Substitutions in a nanobody directed at a phage SWIM-type domain protein

The target was a SWIM-type domain-containing protein from an uncultured Caudovirales phage.

Target sequence: MKDVTMGIEWRTVQLFLEVDGVCEVEIDADNNSKVRCTCKSFSTVARCKHVKHVKKSMSENGGNYSISIPENVDEEEAFAAMGDTKLFRDFIIKYGKVEVLD

Starting nanobody, numbered sequentially along the chain: QVQLQESGGGLVQPGGSLRLSCAASGSTFSLNIMGWYRQAPGKQRELVAAISIGGRTYYADSVKGRFTISRDNAKNTVYLQMNSLKPEDTAVYYCTAFVLGRAIFYWGQGTQVTVSS

Modelled complex:
Amino acid sequence: MKDVTMGIEWRTVQLFLEVDGVCEVEIDADNNSKVRCTCKSFSTVARCKHVKHVKKSMSENGGNYSISIPENVDEEEAFAAMGDTKLFRDFIIKYGKVEVLD
Amino acid sequence: QVQLQESGGGLVQPGGSLRLSCAASGSTFSLNIMGWYRQAPGKQRELVAAISIGGRTYYADSVKGRFTISRDNAKNTVYLQMNSLKPEDTAVYYCTAFVLGRAIFYWGQGTQVTVSS
């Protein structure tokens, strides 16, 4: 469920596989300043290993999060994803690497 | 490592024109798509126009027929020609580059465009 608290538009940037399903980490699409996760831990205490991992990667990459995707993806899908966070989520689900944290 | 430097913003009267430029430096990989977002006060950032390295373009409906995007691949520079400007076009315009192999956006610092009535 997407949280639109304070008018934030969320962009899904990483999927994580867990025993009880897939978790999504989302970043504030406007400025990368806020990070959240769909997992139970985050919904309960606003902290989780997934957000910690993503924030660490962002701090090492100038505030950006990078996901490996194929270079040969469809440009029309990329254009659509750039303009709409729901389409961006579909793009990441289709092309992005699902990670497993220890 | 990629730096995007915008220029060309300013104050203009309704019906006027501006040309924005954005030069990219520091890249060791292809900037597959370059483009422009804008953000007006109290609104979310919106994609205004984008252009692929191969020349395909996208325009938001609100700017079609008034704005033209182009790029010079040799200079890694993207341009936005903005004609028939309206007060509703007032915003900070951000240059962006999207790298498909990394699913990542690079952003410039933004340049203010103000259309005063």

All structures and effects described here came from computational predictions of the interface, not from measurements.

The first mutant carried A50W and R56Y in CDR2. Both original residues lay against target F79, and R56 also formed a salt bridge with target E76. The pair was predicted to be very harmful. No reliable complex emerged, possibly because tryptophan could not fit where alanine had sat.

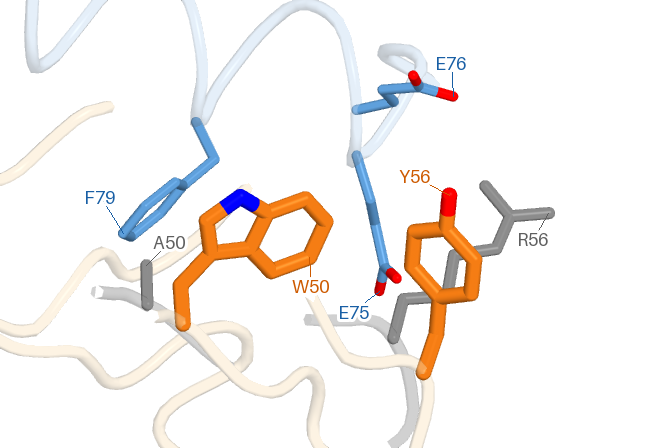
A50W and R56Y near target E75, E76 and F79, with old side chains gray, new ones orange and target residues blue. Throughout, dashed lines are the polar contacts of just the one model drawn; the discussion ignores those that don't recur across predictions.

Next, A50F was combined with F98Y and Y106Q in CDR3. A50 had met target F79, F98 had nestled among target A78, M82, F88 and F91, and Y106 had grazed target N64. This set was also predicted to be severely harmful, and its placement was uncertain. Crowding at position 50 or a hydroxyl buried in a nonpolar pocket may have been responsible.

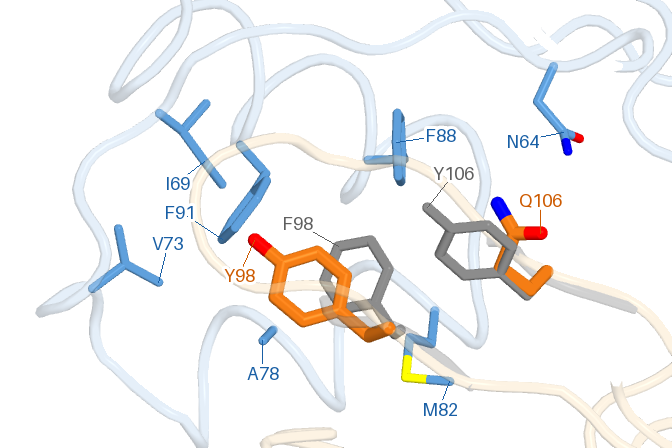
F98Y and Y106Q overlaid on the parent pose, with target N64, M82, F88 and F91.

Y58L, L100W and A103D altered residues that touched, respectively, target F79, target V73, and target I67 and I69. The predicted effect was harmful. New contacts could not be assigned, but a charge beside isoleucines and a bulky ring at position 100 were plausible liabilities.

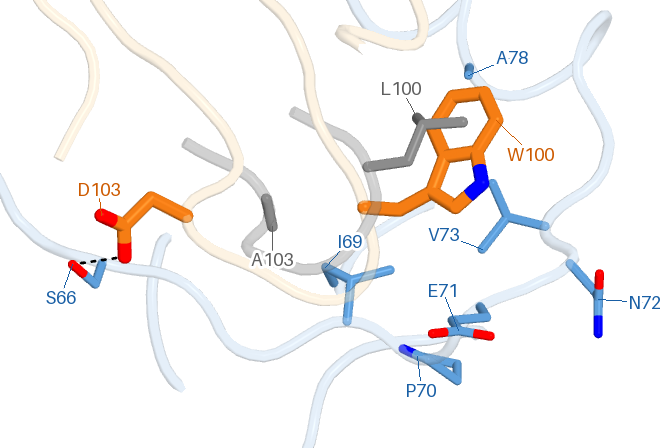
L100W and A103D near target S66, I69, V73 and A78.

Another mutant joined G54S in CDR2 with G101S and R102E in CDR3. G54 had lacked a stable contact, G101 had brushed target I67 and I69 to E71, and R102 had shared a backbone hydrogen bond with target I67. Predicted to be very helpful, the mutant became the parent sequence. S54 hydrogen-bonded to target E75, S101 paired its backbone with that of target I69, and E102 kept the existing backbone bond while packing against and hydrogen-bonding to target S66. Elsewhere, binder I33 reached target A78, while the framework lost some contact with target E9 and D30. Replacing the flexible glycines may have steadied both loops, although no single substitution could be credited.

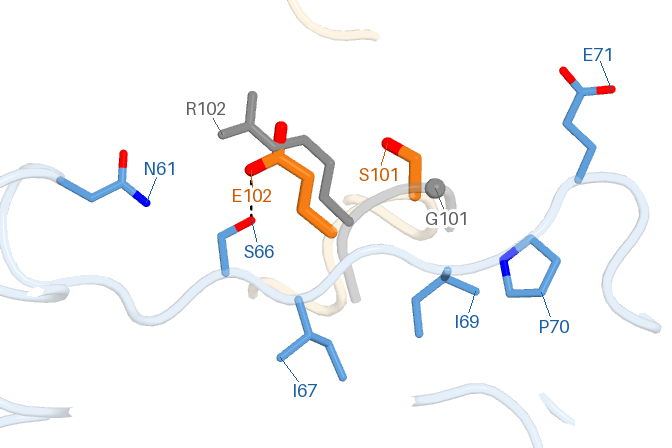
G101S and R102E beside target S66, I67 and I69.

I33T and F105T were made in this new parent sequence. I33, in CDR1, had rested on target A78, F79 and M82, and F105 on target R11, M82 and F88. Together they were predicted to be highly harmful. The binding mode was unresolved, and the smaller, more polar threonines probably covered the surface around target M82 poorly.

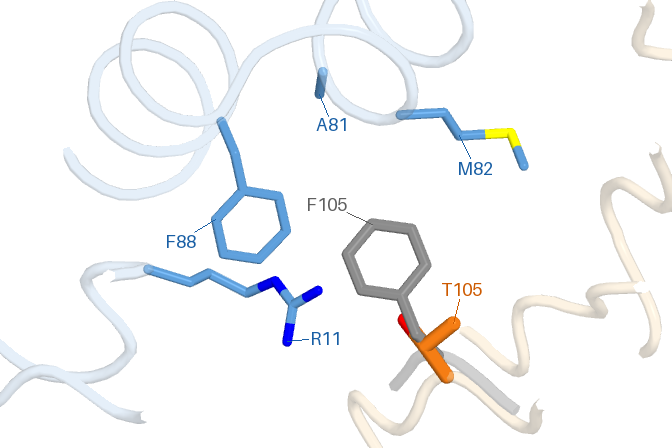
F105T overlaid on the parent pose, with target R11, M82 and F88.

S54N and A103P replaced the serine bonded to target E75 and the alanine lying on target I67 and I69. The mutant was predicted to be very harmful and gave no dependable structure. Proline restricts the backbone and lacks an amide hydrogen, so it may have disrupted the neighbouring pairing between CDR3 and the target.

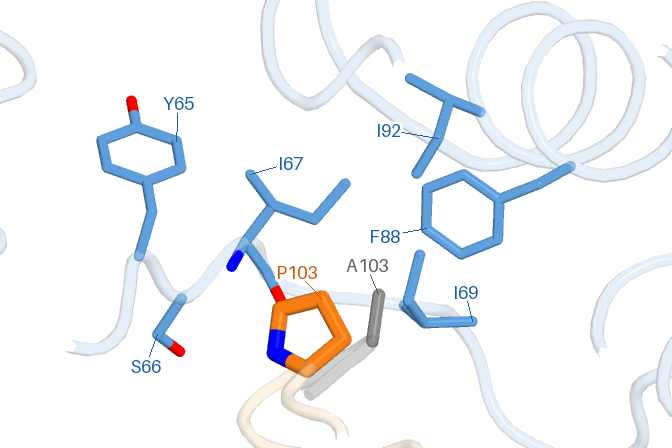
A103P overlaid on the parent pose, with target I67, I69 and F88.

The following mutant contained I51L, L100F and A103S. I51 had only skimmed target F79, whereas L100 had contacted target V73, A78 and F91, and A103 target I67 and I69. A strongly harmful effect was predicted. With no trustworthy arrangement to inspect, an oversized ring at 100 and added polarity at 103 remained tentative explanations.

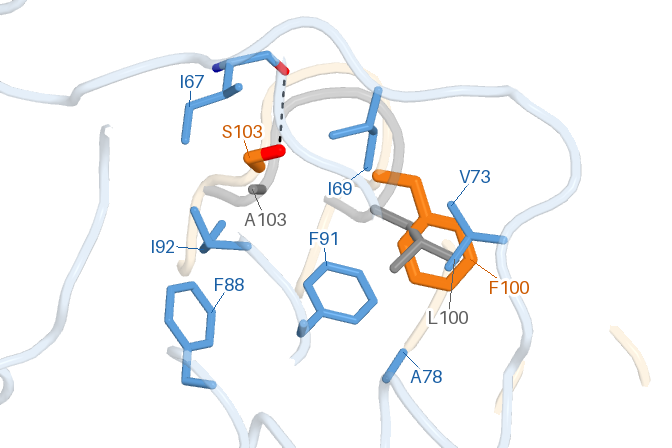
L100F and A103S among target I67, I69, V73, A78 and F91.

I104F and F105V changed adjacent CDR3 residues, the first lying along target N64, Y65 and S66 and the second against target R11, M82 and F88. They were predicted to be very harmful, leaving the nanobody without a clear position. Both sites had stayed hydrophobic, which suggested that side-chain shape mattered at one or both.

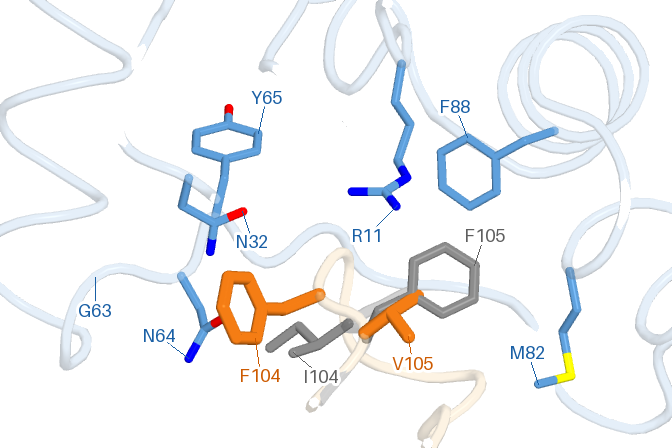
I104F and F105V overlaid on the parent pose, with target R11, N64, Y65, M82 and F88.

S52L, R56Y and A103I came next. S52 had hydrogen-bonded to target E75, R56 had formed salt bridges with target E75 and E76 while touching F79, and A103 had met target I67 and I69. The combination was predicted to be severely harmful. Its geometry was uncertain, but leucine could not supply serine's hydroxyl, and isoleucine may have overfilled the space at 103.

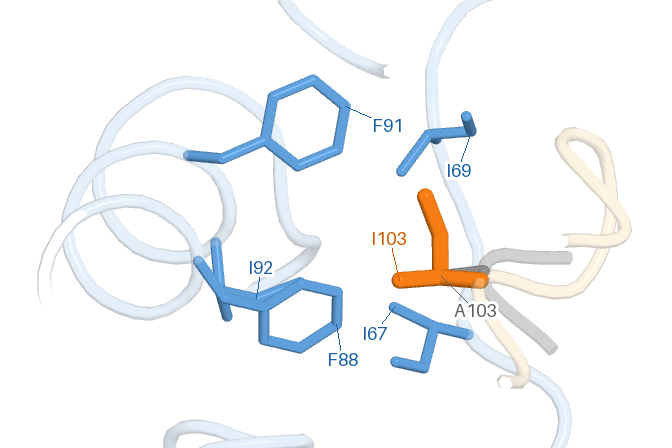
A103I among target I67, I69, F88, F91 and I92.

T57I, at a residue in marginal contact with target F79, was paired with I104E, at one packed along target N64 to S66. The prediction was again very harmful, with no credible complex. Exchanging a packing side chain for a charged one at 104 seemed the likelier cause.

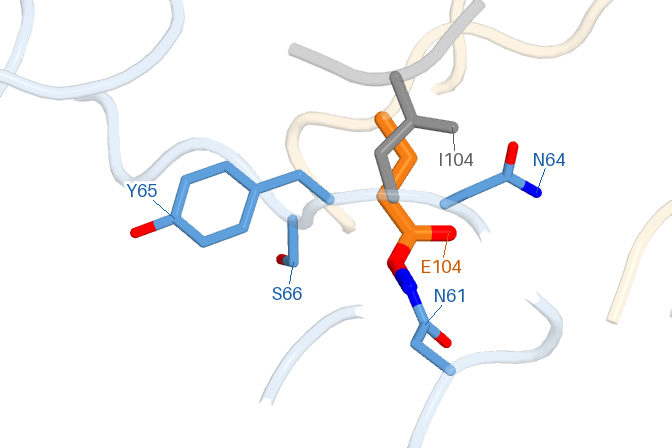
I104E beside target N61, N64, Y65 and S66.

I33Q, E102M and I104S spanned CDR1 and CDR3. I33 had touched target A78, F79 and M82, E102 had bonded to target S66 and I67, and I104 had covered target N64 to S66. These substitutions were predicted to be highly harmful. No contacts could be trusted, though turning both isoleucines polar may have removed important packing.

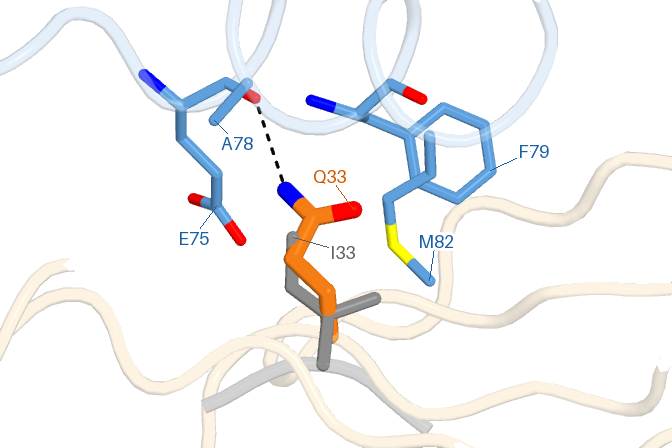
I33Q near target E75, A78, F79 and M82.

R56S and L100I replaced the arginine paired with target E75 and E76 and the leucine against target V73, A78 and F91. The pair was predicted to be helpful and was carried forward. S56 hydrogen-bonded to target E75 and still touched F79, while I100 retained target V73 and A78 but not F91. The salt bridges thus appeared dispensable, and the β-branched isoleucine may have stiffened CDR3, although the contributions were not separated.

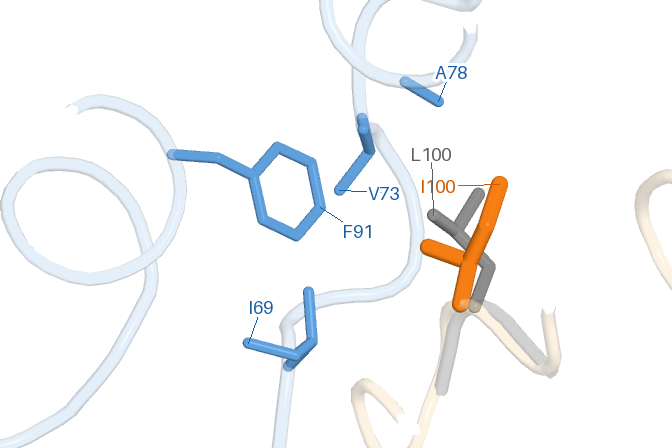
L100I among target I69, V73, A78 and F91.

The reversion I100L was then combined with I104N. In the parent sequence, I100 touched target V73 and A78, and I104 target N64 and S66. This mutant was predicted to be very harmful. L100 reached only target V73, N104 made no lasting contact, and the links from binder S101 to target I69 and binder E102 to target S66 disappeared. Since leucine had served at 100 before, the asparagine more probably loosened the loop.

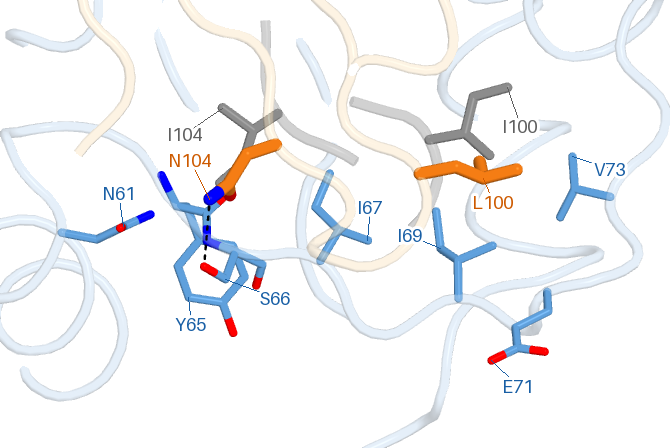
I100L and I104N near target Y65, S66, I69 and V73.

L31I in CDR1 and I53K in CDR2 affected residues with no consistent target contact. They were predicted to be helpful and entered the parent sequence. Neither new residue engaged the target, although binder Q1 gained a hydrogen bond to target N61 and binder R45 came near the similarly charged target R11. These contacts did not readily explain the gain.

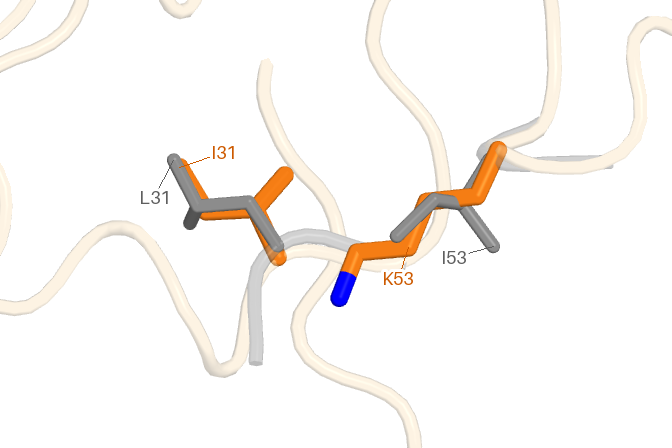
L31I and I53K, with no target residue close enough to be drawn.

S56R and F105R put arginines in place of the serine contacting target E75 and F79 and the phenylalanine against target R11, M82 and F88. The predicted result was strongly harmful, and no well-defined complex formed. Arginine had previously been tolerated at 56, so suspicion fell on 105, where a positive charge would face target R11 and a hydrophobic patch.

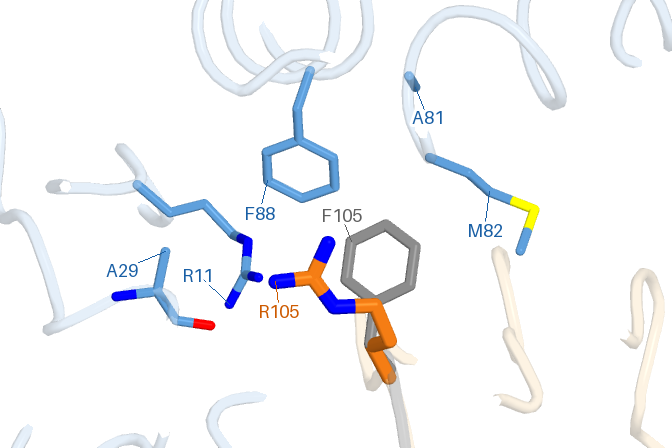
F105R overlaid on the parent pose, with target R11, M82 and F88.

S54T and Y58R changed the serine bonded to target E75 and the tyrosine resting on target F79. They were predicted to be harmless but essentially neutral, and the parent sequence was retained. T54 and R58 preserved those contacts, and R58 added a salt bridge to target E76. Binder R45, S52 and T96 also gained packing, so additional contacts did not necessarily improve the prediction.

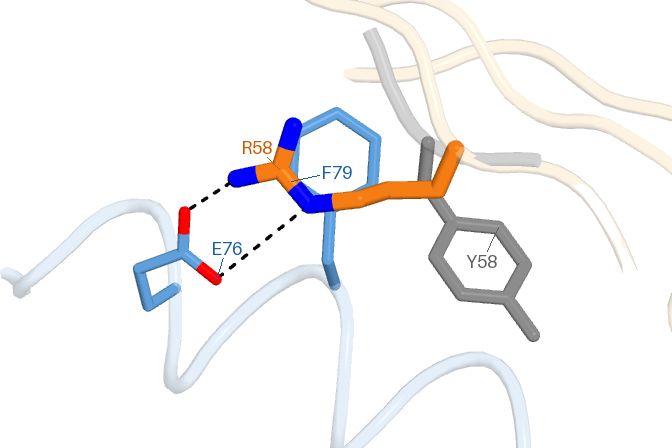
Y58R beside target E76 and F79.

The best design therefore carried L31I, I53K, G54S, R56S, L100I, G101S and R102E. Its interface was modelled with confidence and predicted to be far better than that of the starting nanobody.

Final sequence: QVQLQESGGGLVQPGGSLRLSCAASGSTFSINIMGWYRQAPGKQRELVAAISKSGSTYYADSVKGRFTISRDNAKNTVYLQMNSLKPEDTAVYYCTAFVISEAIFYWGQGTQVTVSS

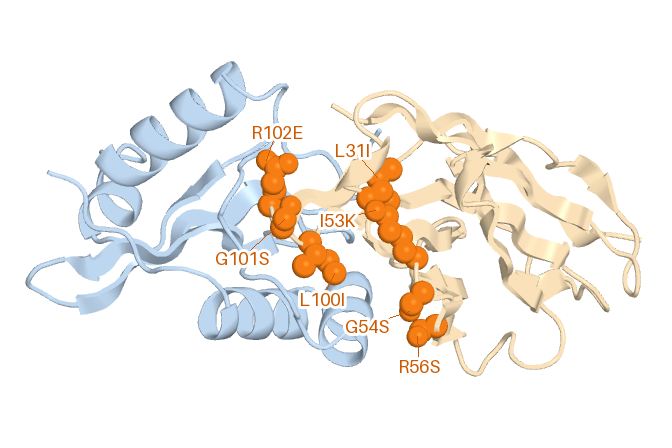
The final complex, with the target pale blue, the nanobody pale orange and substituted side chains as orange spheres.

Overall, the predictions favored a binder that covered target A78, F79, M82, F88 and F91 with hydrophobic side chains, notably I33, F98 and F105. They also favored a CDR3 running alongside target N64 to I69, with S101 and E102 pairing through the backbone, a small alanine at 103 and isoleucine at 104. Binder position 100 suited an aliphatic residue against target V73, and small hydroxyl-bearing residues at 52, 54 and 56 suited target E75. Binder position 58 accepted tyrosine or arginine over target F79.

The disfavored mutants included those with aromatic residues at 50, 56 or 100, polar residues at 33, tyrosine at 98, or any tested replacement of A103, I104 or F105. Because substitutions were always made in groups, these preferences remained inferences about individual positions.